# Designing a minibinder against a gluconate 2-dehydrogenase subunit 3 family protein

The target was a gluconate 2-dehydrogenase subunit 3 family protein from Cognatishimia.

Target sequence: MNRRDALLSFASGIAAATAFPVAAQVSIDRPLLDLVSDTILPEDALTPSASAIGAVDDVLEMVQSHQMLQQLMAFGLQWINQAAGVPFAHLPTEGREQLLKLAQDSDFNQVPGRFFHVLRVLLLEAYYAKPEALAGLPLNSAPQPEGYLPPWS

Starting binder sequence: HDDEEELLEKFEKLFEEARSAGTDEEPGEAIAELISAFDELMEALLEKRGPEALRELAKFAKPLADFLISRFDSR

The predicted pose of the binder on its target:
Amino acid sequence: MNRRDALLSFASGIAAATAFPVAAQVSIDRPLLDLVSDTILPEDALTPSASAIGAVDDVLEMVQSHQMLQQLMAFGLQWINQAAGVPFAHLPTEGREQLLKLAQDSDFNQVPGRFFHVLRVLLLEAYYAKPEALAGLPLNSAPQPEGYLPPWS
Amino acid sequence: HDDEEELLEKFEKLFEEARSAGTDEEPGEAIAELISAFDELMEALLEKRGPEALRELAKFAKPLADFLISRFDSR
Repeated sequence: MNRRDALLSFASGIAAATAFPVAAQVSIDRPLLDLVSDTILPEDALTPSASAIGAVDDVLEMVQSHQMLQQLMAFGLQWINQAAGVPFAHLPTEGREQLLKLAQDSDFNQVPGRFFHVLRVLLLEAYYAKPEALAGLPLNSAPQPEGYLPPWS
Repeated sequence: HDDEEELLEKFEKLFEEARSAGTDEEPGEAIAELISAFDELMEALLEKRGPEALRELAKFAKPLADFLISRFDSR
């Protein structure tokens, strides 16, 4: 058993175990959620990142009335910010991707895996609902009239 | 091209099973299998088709998100 496996098992188990009757009010670290979401759905040549398109705002709205999902977001962000021994924002891009891959490969019944997969599904639903996501796709000339941008955008 | 279609069939089958098993005690294993299948499908689509995969993934992500929200909202 190597130290990394022990730390991940211990951290995941402790986080889940210490989530007894959690306070009714849970705080979601919004800047961290933006950064995690932008690592999952980054800006490309034709489409904005998840936070820039407004998908993170929508995810927060989706979970705002669902206490268990709010707790999942808060605890998952706590794990992501602690698992590498430095804050997520201080990791280089490759480090962020590796840490998210670790969460992706984690057991869905543990906080890191559940957080990653639930967040990604919500982000995809929110992202695709945006007109800008459609405008970035080839052959995506919508039949809608051109009027969604002011002259100065 | 065969891998993508096999993964889609697997995902759809597991999704139907997870929705049907929602009357049981703890469908967590079914949801875990469903999420794993979605993850495999997503990776295959993104690798093979790039940004166009987002359109296909949205077709599956919407009902899956609704299902997950309802499942985690039950208290």

All structures and binding outcomes here were computed, and none was measured.

## Helix 3 and the loop before it

The first mutant combined A61V and L64E and was a poorer predicted binder than the starting design, which remained the parent. In helix 3, the binder's Ala61 had rested against target Glu125, and its Leu64 against target Val121. The mutant gave no reliable pose. Crowding at 61 or a charge beside a hydrophobic valine could each have been responsible.

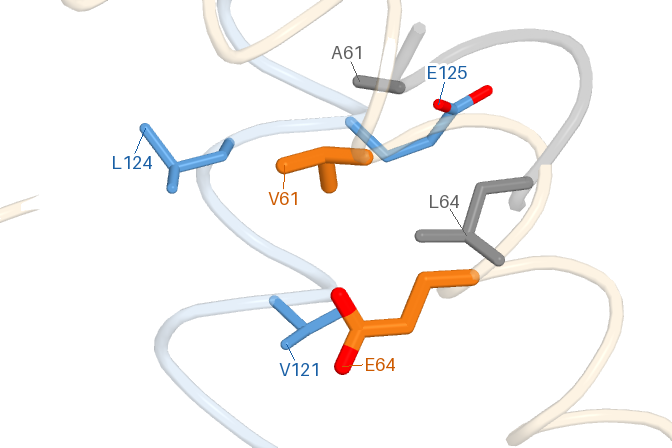
A61V and L64E near target Val121, Leu124 and Glu125, with old side chains in gray, new ones in orange and target residues in blue. Dashes in these pictures mark polar contacts in a single prediction; only those that persist from model to model count as bonds in the text.

G50T was predicted to improve binding and was carried forward. The binder's Gly50, in the loop before helix 3, had made no consistent target contact. Threonine only grazed target Leu137, but the binder's Pro51 gained packing against target Leu139. Since threonine is less flexible than glycine, it may have helped by steadying the loop.

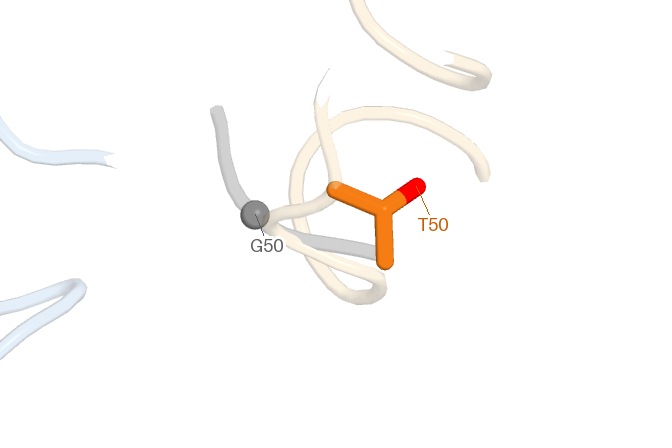
G50T, with the old binder overlaid on the new pose and no target residue near enough to draw.

A58K came out ahead in the prediction and joined the parent. Both alanine and lysine at this helix 3 position packed against target Tyr128, while the binder's Pro51 lost its contact with target Leu137. Lysine's long hydrocarbon stem could plausibly cover more of the aromatic ring than a methyl group.

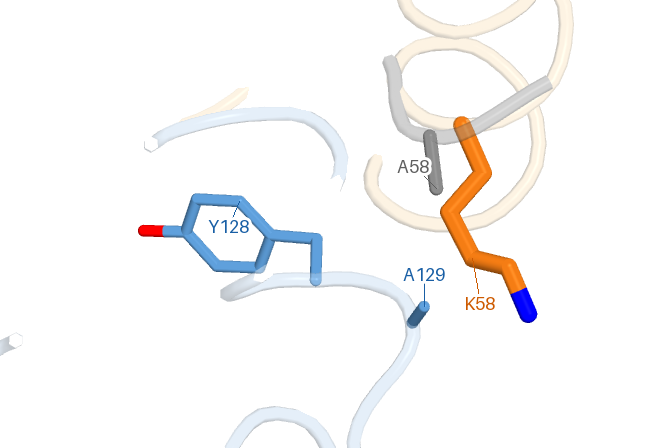
A58K with target Tyr128 and Ala129.

## The surface around target Val121

Together, F38V and I69S were expected to reduce affinity sharply and were discarded. The binder's Phe38, in helix 2, had lain against target Val121 and Leu124, and its Ile69, in helix 3, against target His66, Leu69 and Leu122. No dependable pose emerged. Both substitutions removed hydrophobic bulk, so neither could be blamed alone.

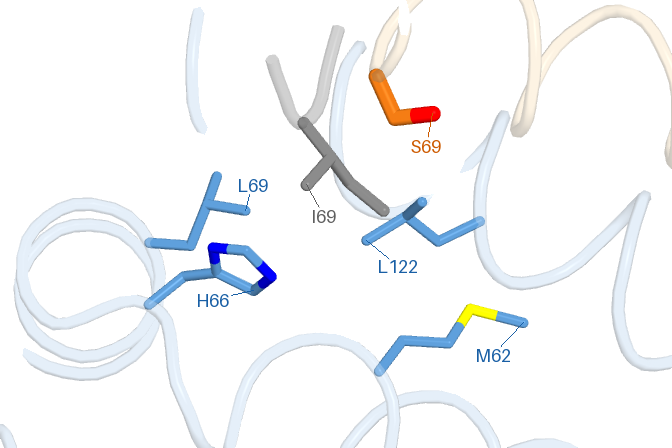
I69S, with the mutant overlaid on the parent's pose, near target Met62, His66, Leu69 and Leu122.

A65S came out behind in the prediction, and the parent stood. The binder's Ala65, in helix 3, had packed against target Glu125, whereas serine merely brushed Val121, Leu122 and Glu125. The hydroxyl found no hydrogen bond to the target and may have fitted slightly differently in this largely nonpolar spot.

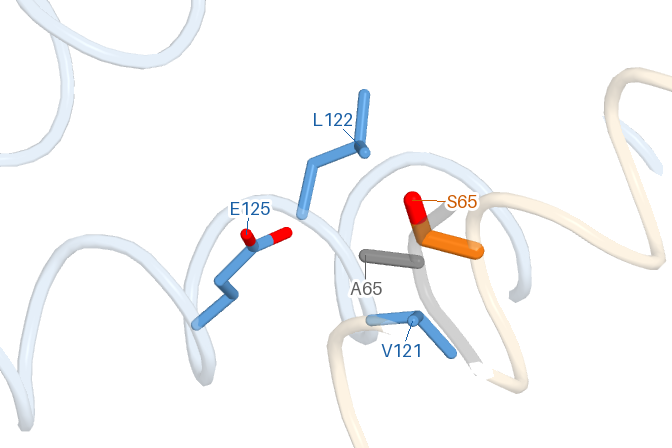
A65S with target Val121, Leu122 and Glu125.

A mutant with A65Y and D73L was a much poorer predicted binder and was dropped. Besides Ala65's contact with target Glu125, the parent had a hydrogen bond from its Asp73 to target His66. The mutant could not be placed with confidence. Tyrosine may have been too large, and leucine's side chain could not form that bond, but the two effects were not separated.

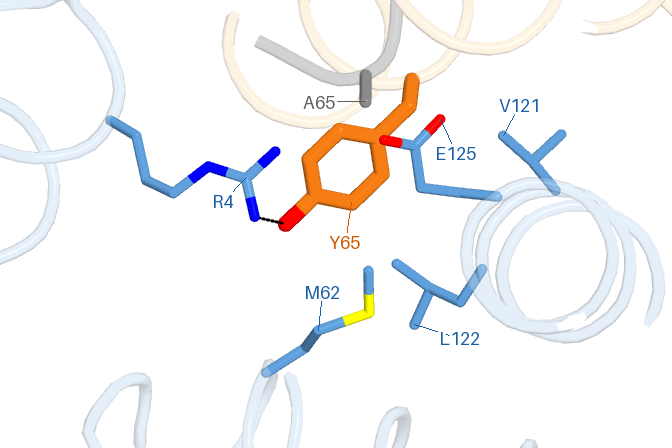
A65Y with target Arg4, Met62, Val121, Leu122 and Glu125.

The helix 2 substitutions A32I and F38I were predicted to impair binding and were not kept. The binder's Ala32 had packed against target Phe108, but Ile32 only skimmed Asp107 and Phe108. Ile38 likewise made little contact with target Val121 and Leu124, which phenylalanine had covered. The binder's Pro51 also moved from target Leu139 to Leu137. Hydrophobic character without the matching shape was apparently insufficient.

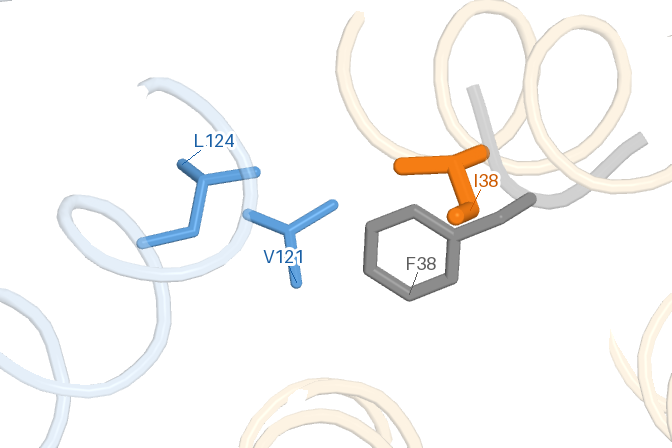
F38I with target Val121 and Leu124.

## The region around target Tyr128 and Arg120

L54K with L64M was expected to enhance affinity, and this mutant became the parent. In helix 3, the binder's Leu54 had packed against target Tyr128, Leu134 and Leu137. Lys54 lay against Tyr128, Leu134 and Ala135 and added hydrogen bonds to the backbone of Ala133 and Ala135. Met64 retained leucine's contact with target Val121, while the binder's Pro51 left target Leu139. Lysine's pairing of a nonpolar stem with a hydrogen-bonding tip offered a plausible explanation, although neither substitution was tested alone.

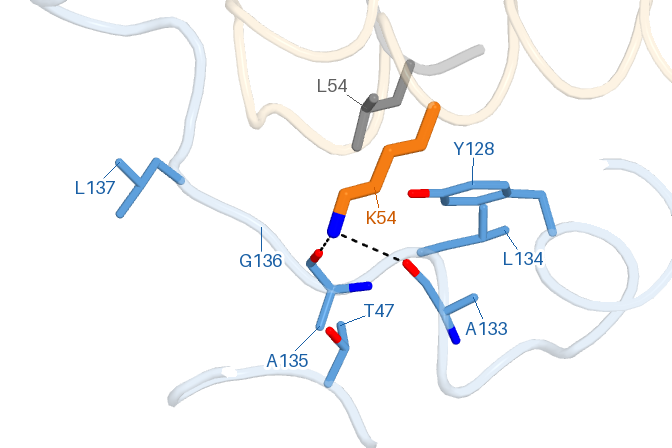
L54K with target Tyr128 and the stretch from Ala133 to Leu137.

K48A came out far behind in the prediction and was rejected. Neither lysine nor alanine, at the end of binder helix 2, touched the target consistently, and the binder's Ala32 actually gained packing against target Phe108. The contacts did not explain the result.

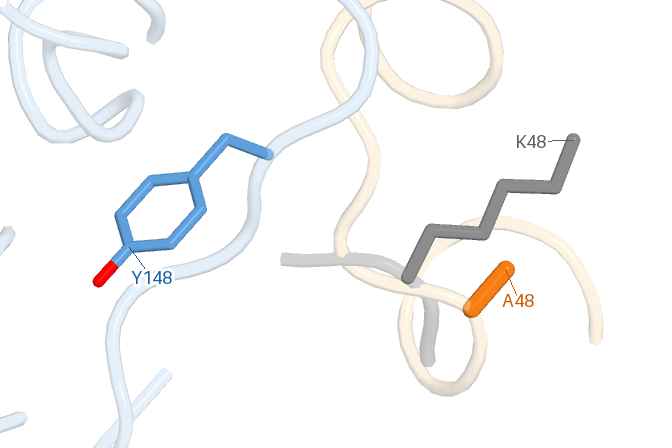
K48A with target Tyr148.

E43D gave a better predicted binder and was retained. The binder's Glu43, in helix 2, had made only glancing contact with target Arg120, whereas Asp43 formed a salt bridge with it. The charge was unchanged, so the shorter side chain probably positioned the carboxylate better.

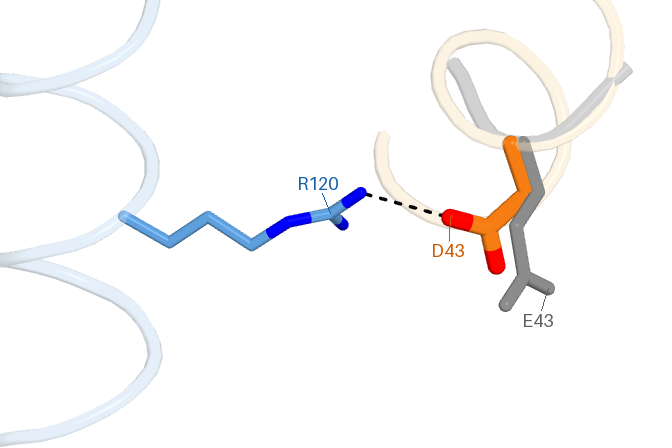
E43D with target Arg120.

## The far end of helix 3

E5P combined with A65S left predicted binding about level, so the parent was kept. Position 5, in binder helix 1, had no lasting target contact in either form. This time Ser65 packed against target Glu125 as alanine had, although the binder's Lys62 lost its backbone hydrogen bond to that glutamate. Serine's earlier cost therefore seemed to depend on context, either the changed parent or the accompanying proline.

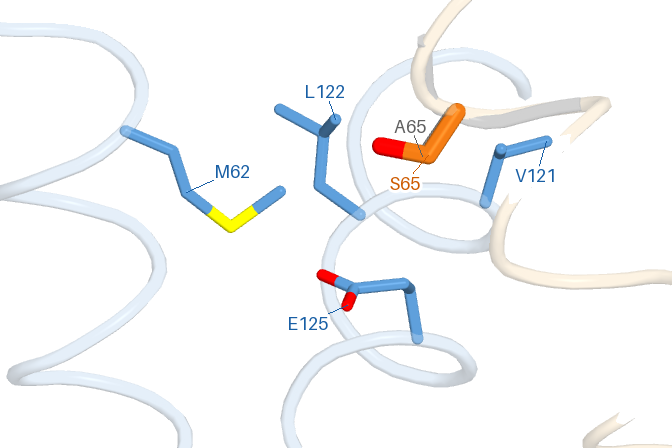
A65S with target Met62, Val121, Leu122 and Glu125.

F72I made little difference to predicted affinity and was not adopted. The binder's Phe72 had packed against target Leu69 and Phe108. Isoleucine kept these partners and also reached Arg114 and Val118. An aromatic ring thus appeared unnecessary here, and additional contacts did not guarantee a gain.

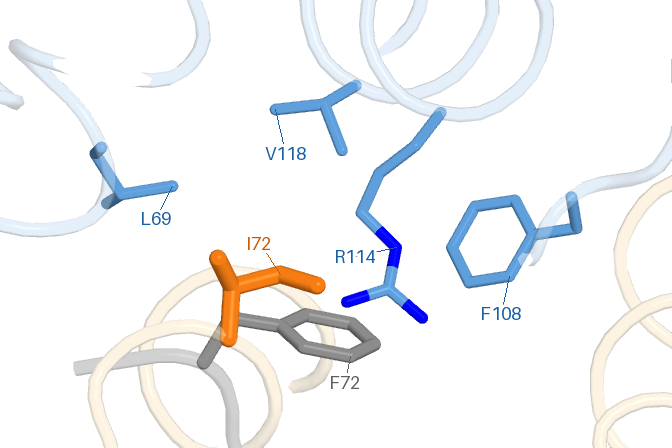
F72I with target Leu69, Phe108, Arg114 and Val118.

## Helix 2 and the adjoining part of helix 3

K48A, applied to the parent now containing Asp43, was predicted to impair binding and was set aside. Position 48 again lacked steady target contact, but the pose shifted. The binder's Pro51 lost target Gly136, and its Lys54 lost the hydrogen bond to the backbone of target Ala135. Lys48 may have supported this region indirectly.

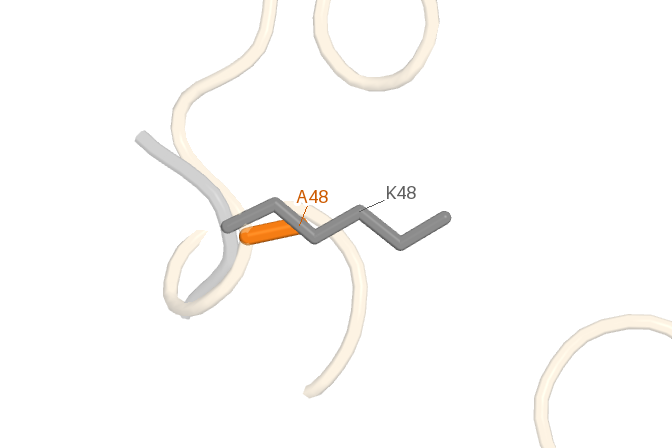
K48A, with the old binder overlaid on the new pose and no target residue near enough to draw.

M42L was expected to reduce affinity and was not carried forward. Leucine kept the helix 2 methionine's contact with target Leu124 and added Arg120, and the binder's Lys58 gained a hydrogen bond to the backbone of target Tyr128. However, binder residues Phe38, Leu46 and Pro51 lost their packing against target Leu124, Tyr128 and Gly136, respectively. The branched leucine may have disturbed neighbors that flexible methionine accommodated.

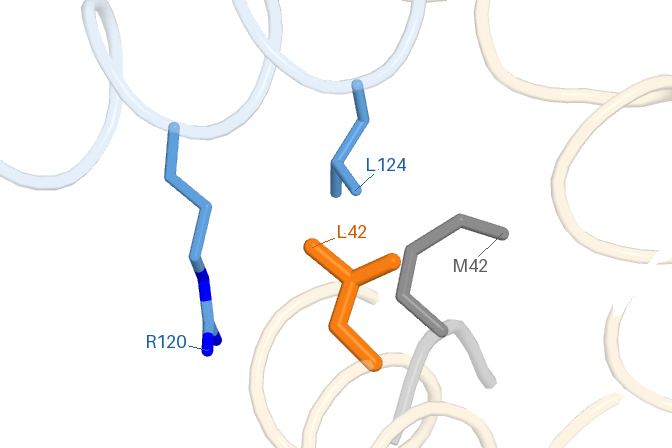
M42L with target Arg120 and Leu124.

The pair K48A and R55T came out behind in the prediction, leaving the parent unchanged. Ala48 made no stable target contact, and Thr55 in helix 3, like arginine before it, only grazed target Leu134. The binder's Pro51 and Lys54 lost the same contacts as in the preceding K48A mutant, so that substitution alone could have accounted for the result.

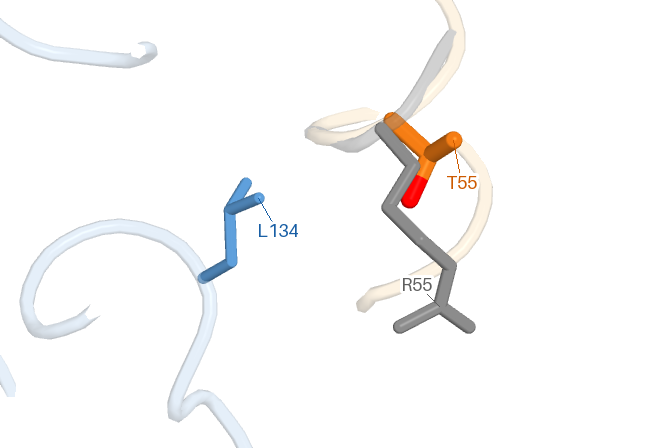
R55T with target Leu134.

D39N had essentially no effect on predicted binding, and aspartate stayed. The binder's Asp39, in helix 2, had a hydrogen bond to target His117 and a salt bridge with Arg120. Asparagine hydrogen-bonded to both. The charge seemed dispensable, perhaps because the binder's Asp43 also paired with that arginine.

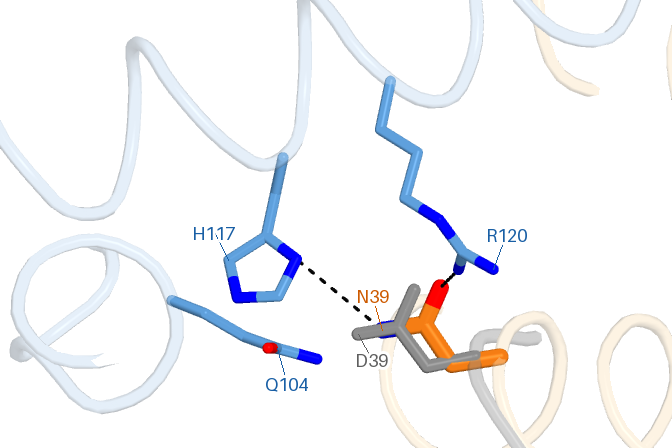
D39N with target Gln104, His117 and Arg120.

R55K came out roughly even in the prediction and was not taken up. The binder's Lys55 packed against target Leu134, which arginine had only brushed. The substitution preserved the positive charge, and the closer contact apparently added little.

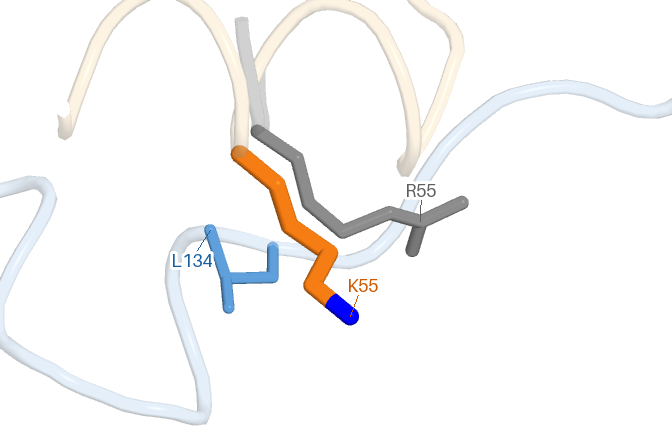
R55K with target Leu134.

With L46M, expected affinity hardly moved, and the parent was retained. The binder's Leu46, in helix 2, had packed against target Tyr128, while methionine turned to Leu124. One hydrophobic contact seemed to compensate for the other.

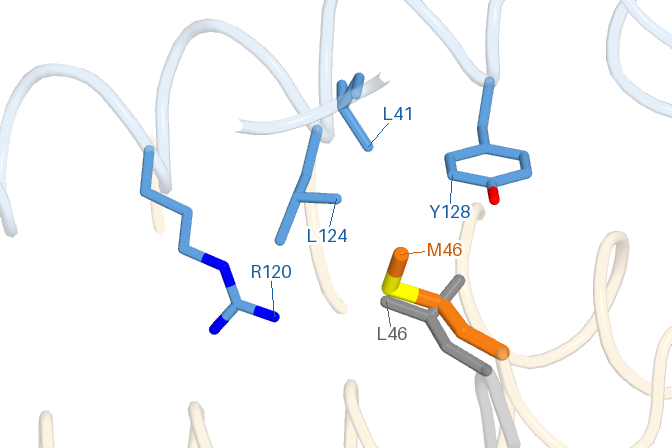
L46M with target Leu41, Arg120, Leu124 and Tyr128.

A61H was predicted to impair binding severely and was rejected. The binder's Ala61 had fitted against target Leu124 and Glu125. Histidine also reached Tyr128, but the pose shifted, and the binder lost Pro51's packing on target Gly136, Lys54's hydrogen bond to target Ala135 and Lys58's packing on target Tyr128. The ring was probably too large for this position.

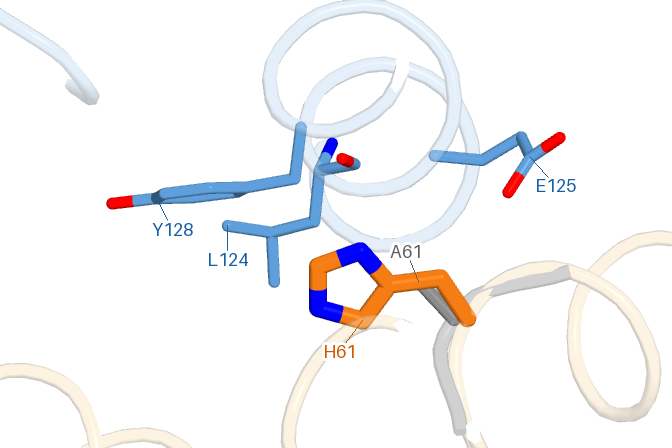
A61H with target Leu124, Glu125 and Tyr128.

## What the target wants from a binder

The best design carried E43D, G50T, L54K, A58K and L64M. It was a far better predicted binder than the starting design, with a confidently modelled interface.

Final binder sequence: HDDEEELLEKFEKLFEEARSAGTDEEPGEAIAELISAFDELMDALLEKRTPEAKRELKKFAKPMADFLISRFDSR

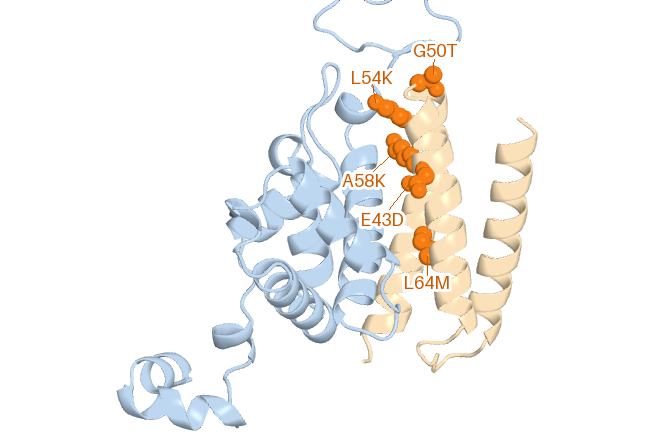
The whole final complex, with the target in pale blue, the binder in pale orange and side chains that differ from the start as orange spheres.

The predictions favored a hydrophobic face on binder helices 2 and 3, with Phe38, Met42, Leu57, Met64, Leu68 and Ile69 covering target Val121, Leu122 and Leu124. Binder Ile31, Ile35 and Phe72 met target Phe108, although positions 31, 35, 57 and 68 were never varied. Alternative hydrophobic residues were tolerated at 46 and 72.

Around that face, the predictions favored well-placed polar groups on the binder: Asp43 for target Arg120, and aspartate or asparagine at 39 for His117 and Arg120. Asp73 bonded to target His66 but was never tested alone. Near target Tyr128 and the following loop, the preferred binder had Lys58, Thr50 and Lys54, the last introduced together with Met64.

The predictions argued for keeping binder positions 61 and 65 small, preferably alanine, and against leucine at 42. Mutants that shrank Phe38 or Ile69 or put a charge at 64 fared poorly, though always alongside another substitution. Replacing the binder's Lys48 with alanine was consistently unfavorable in the predictions, even though that residue made no steady contact with the target.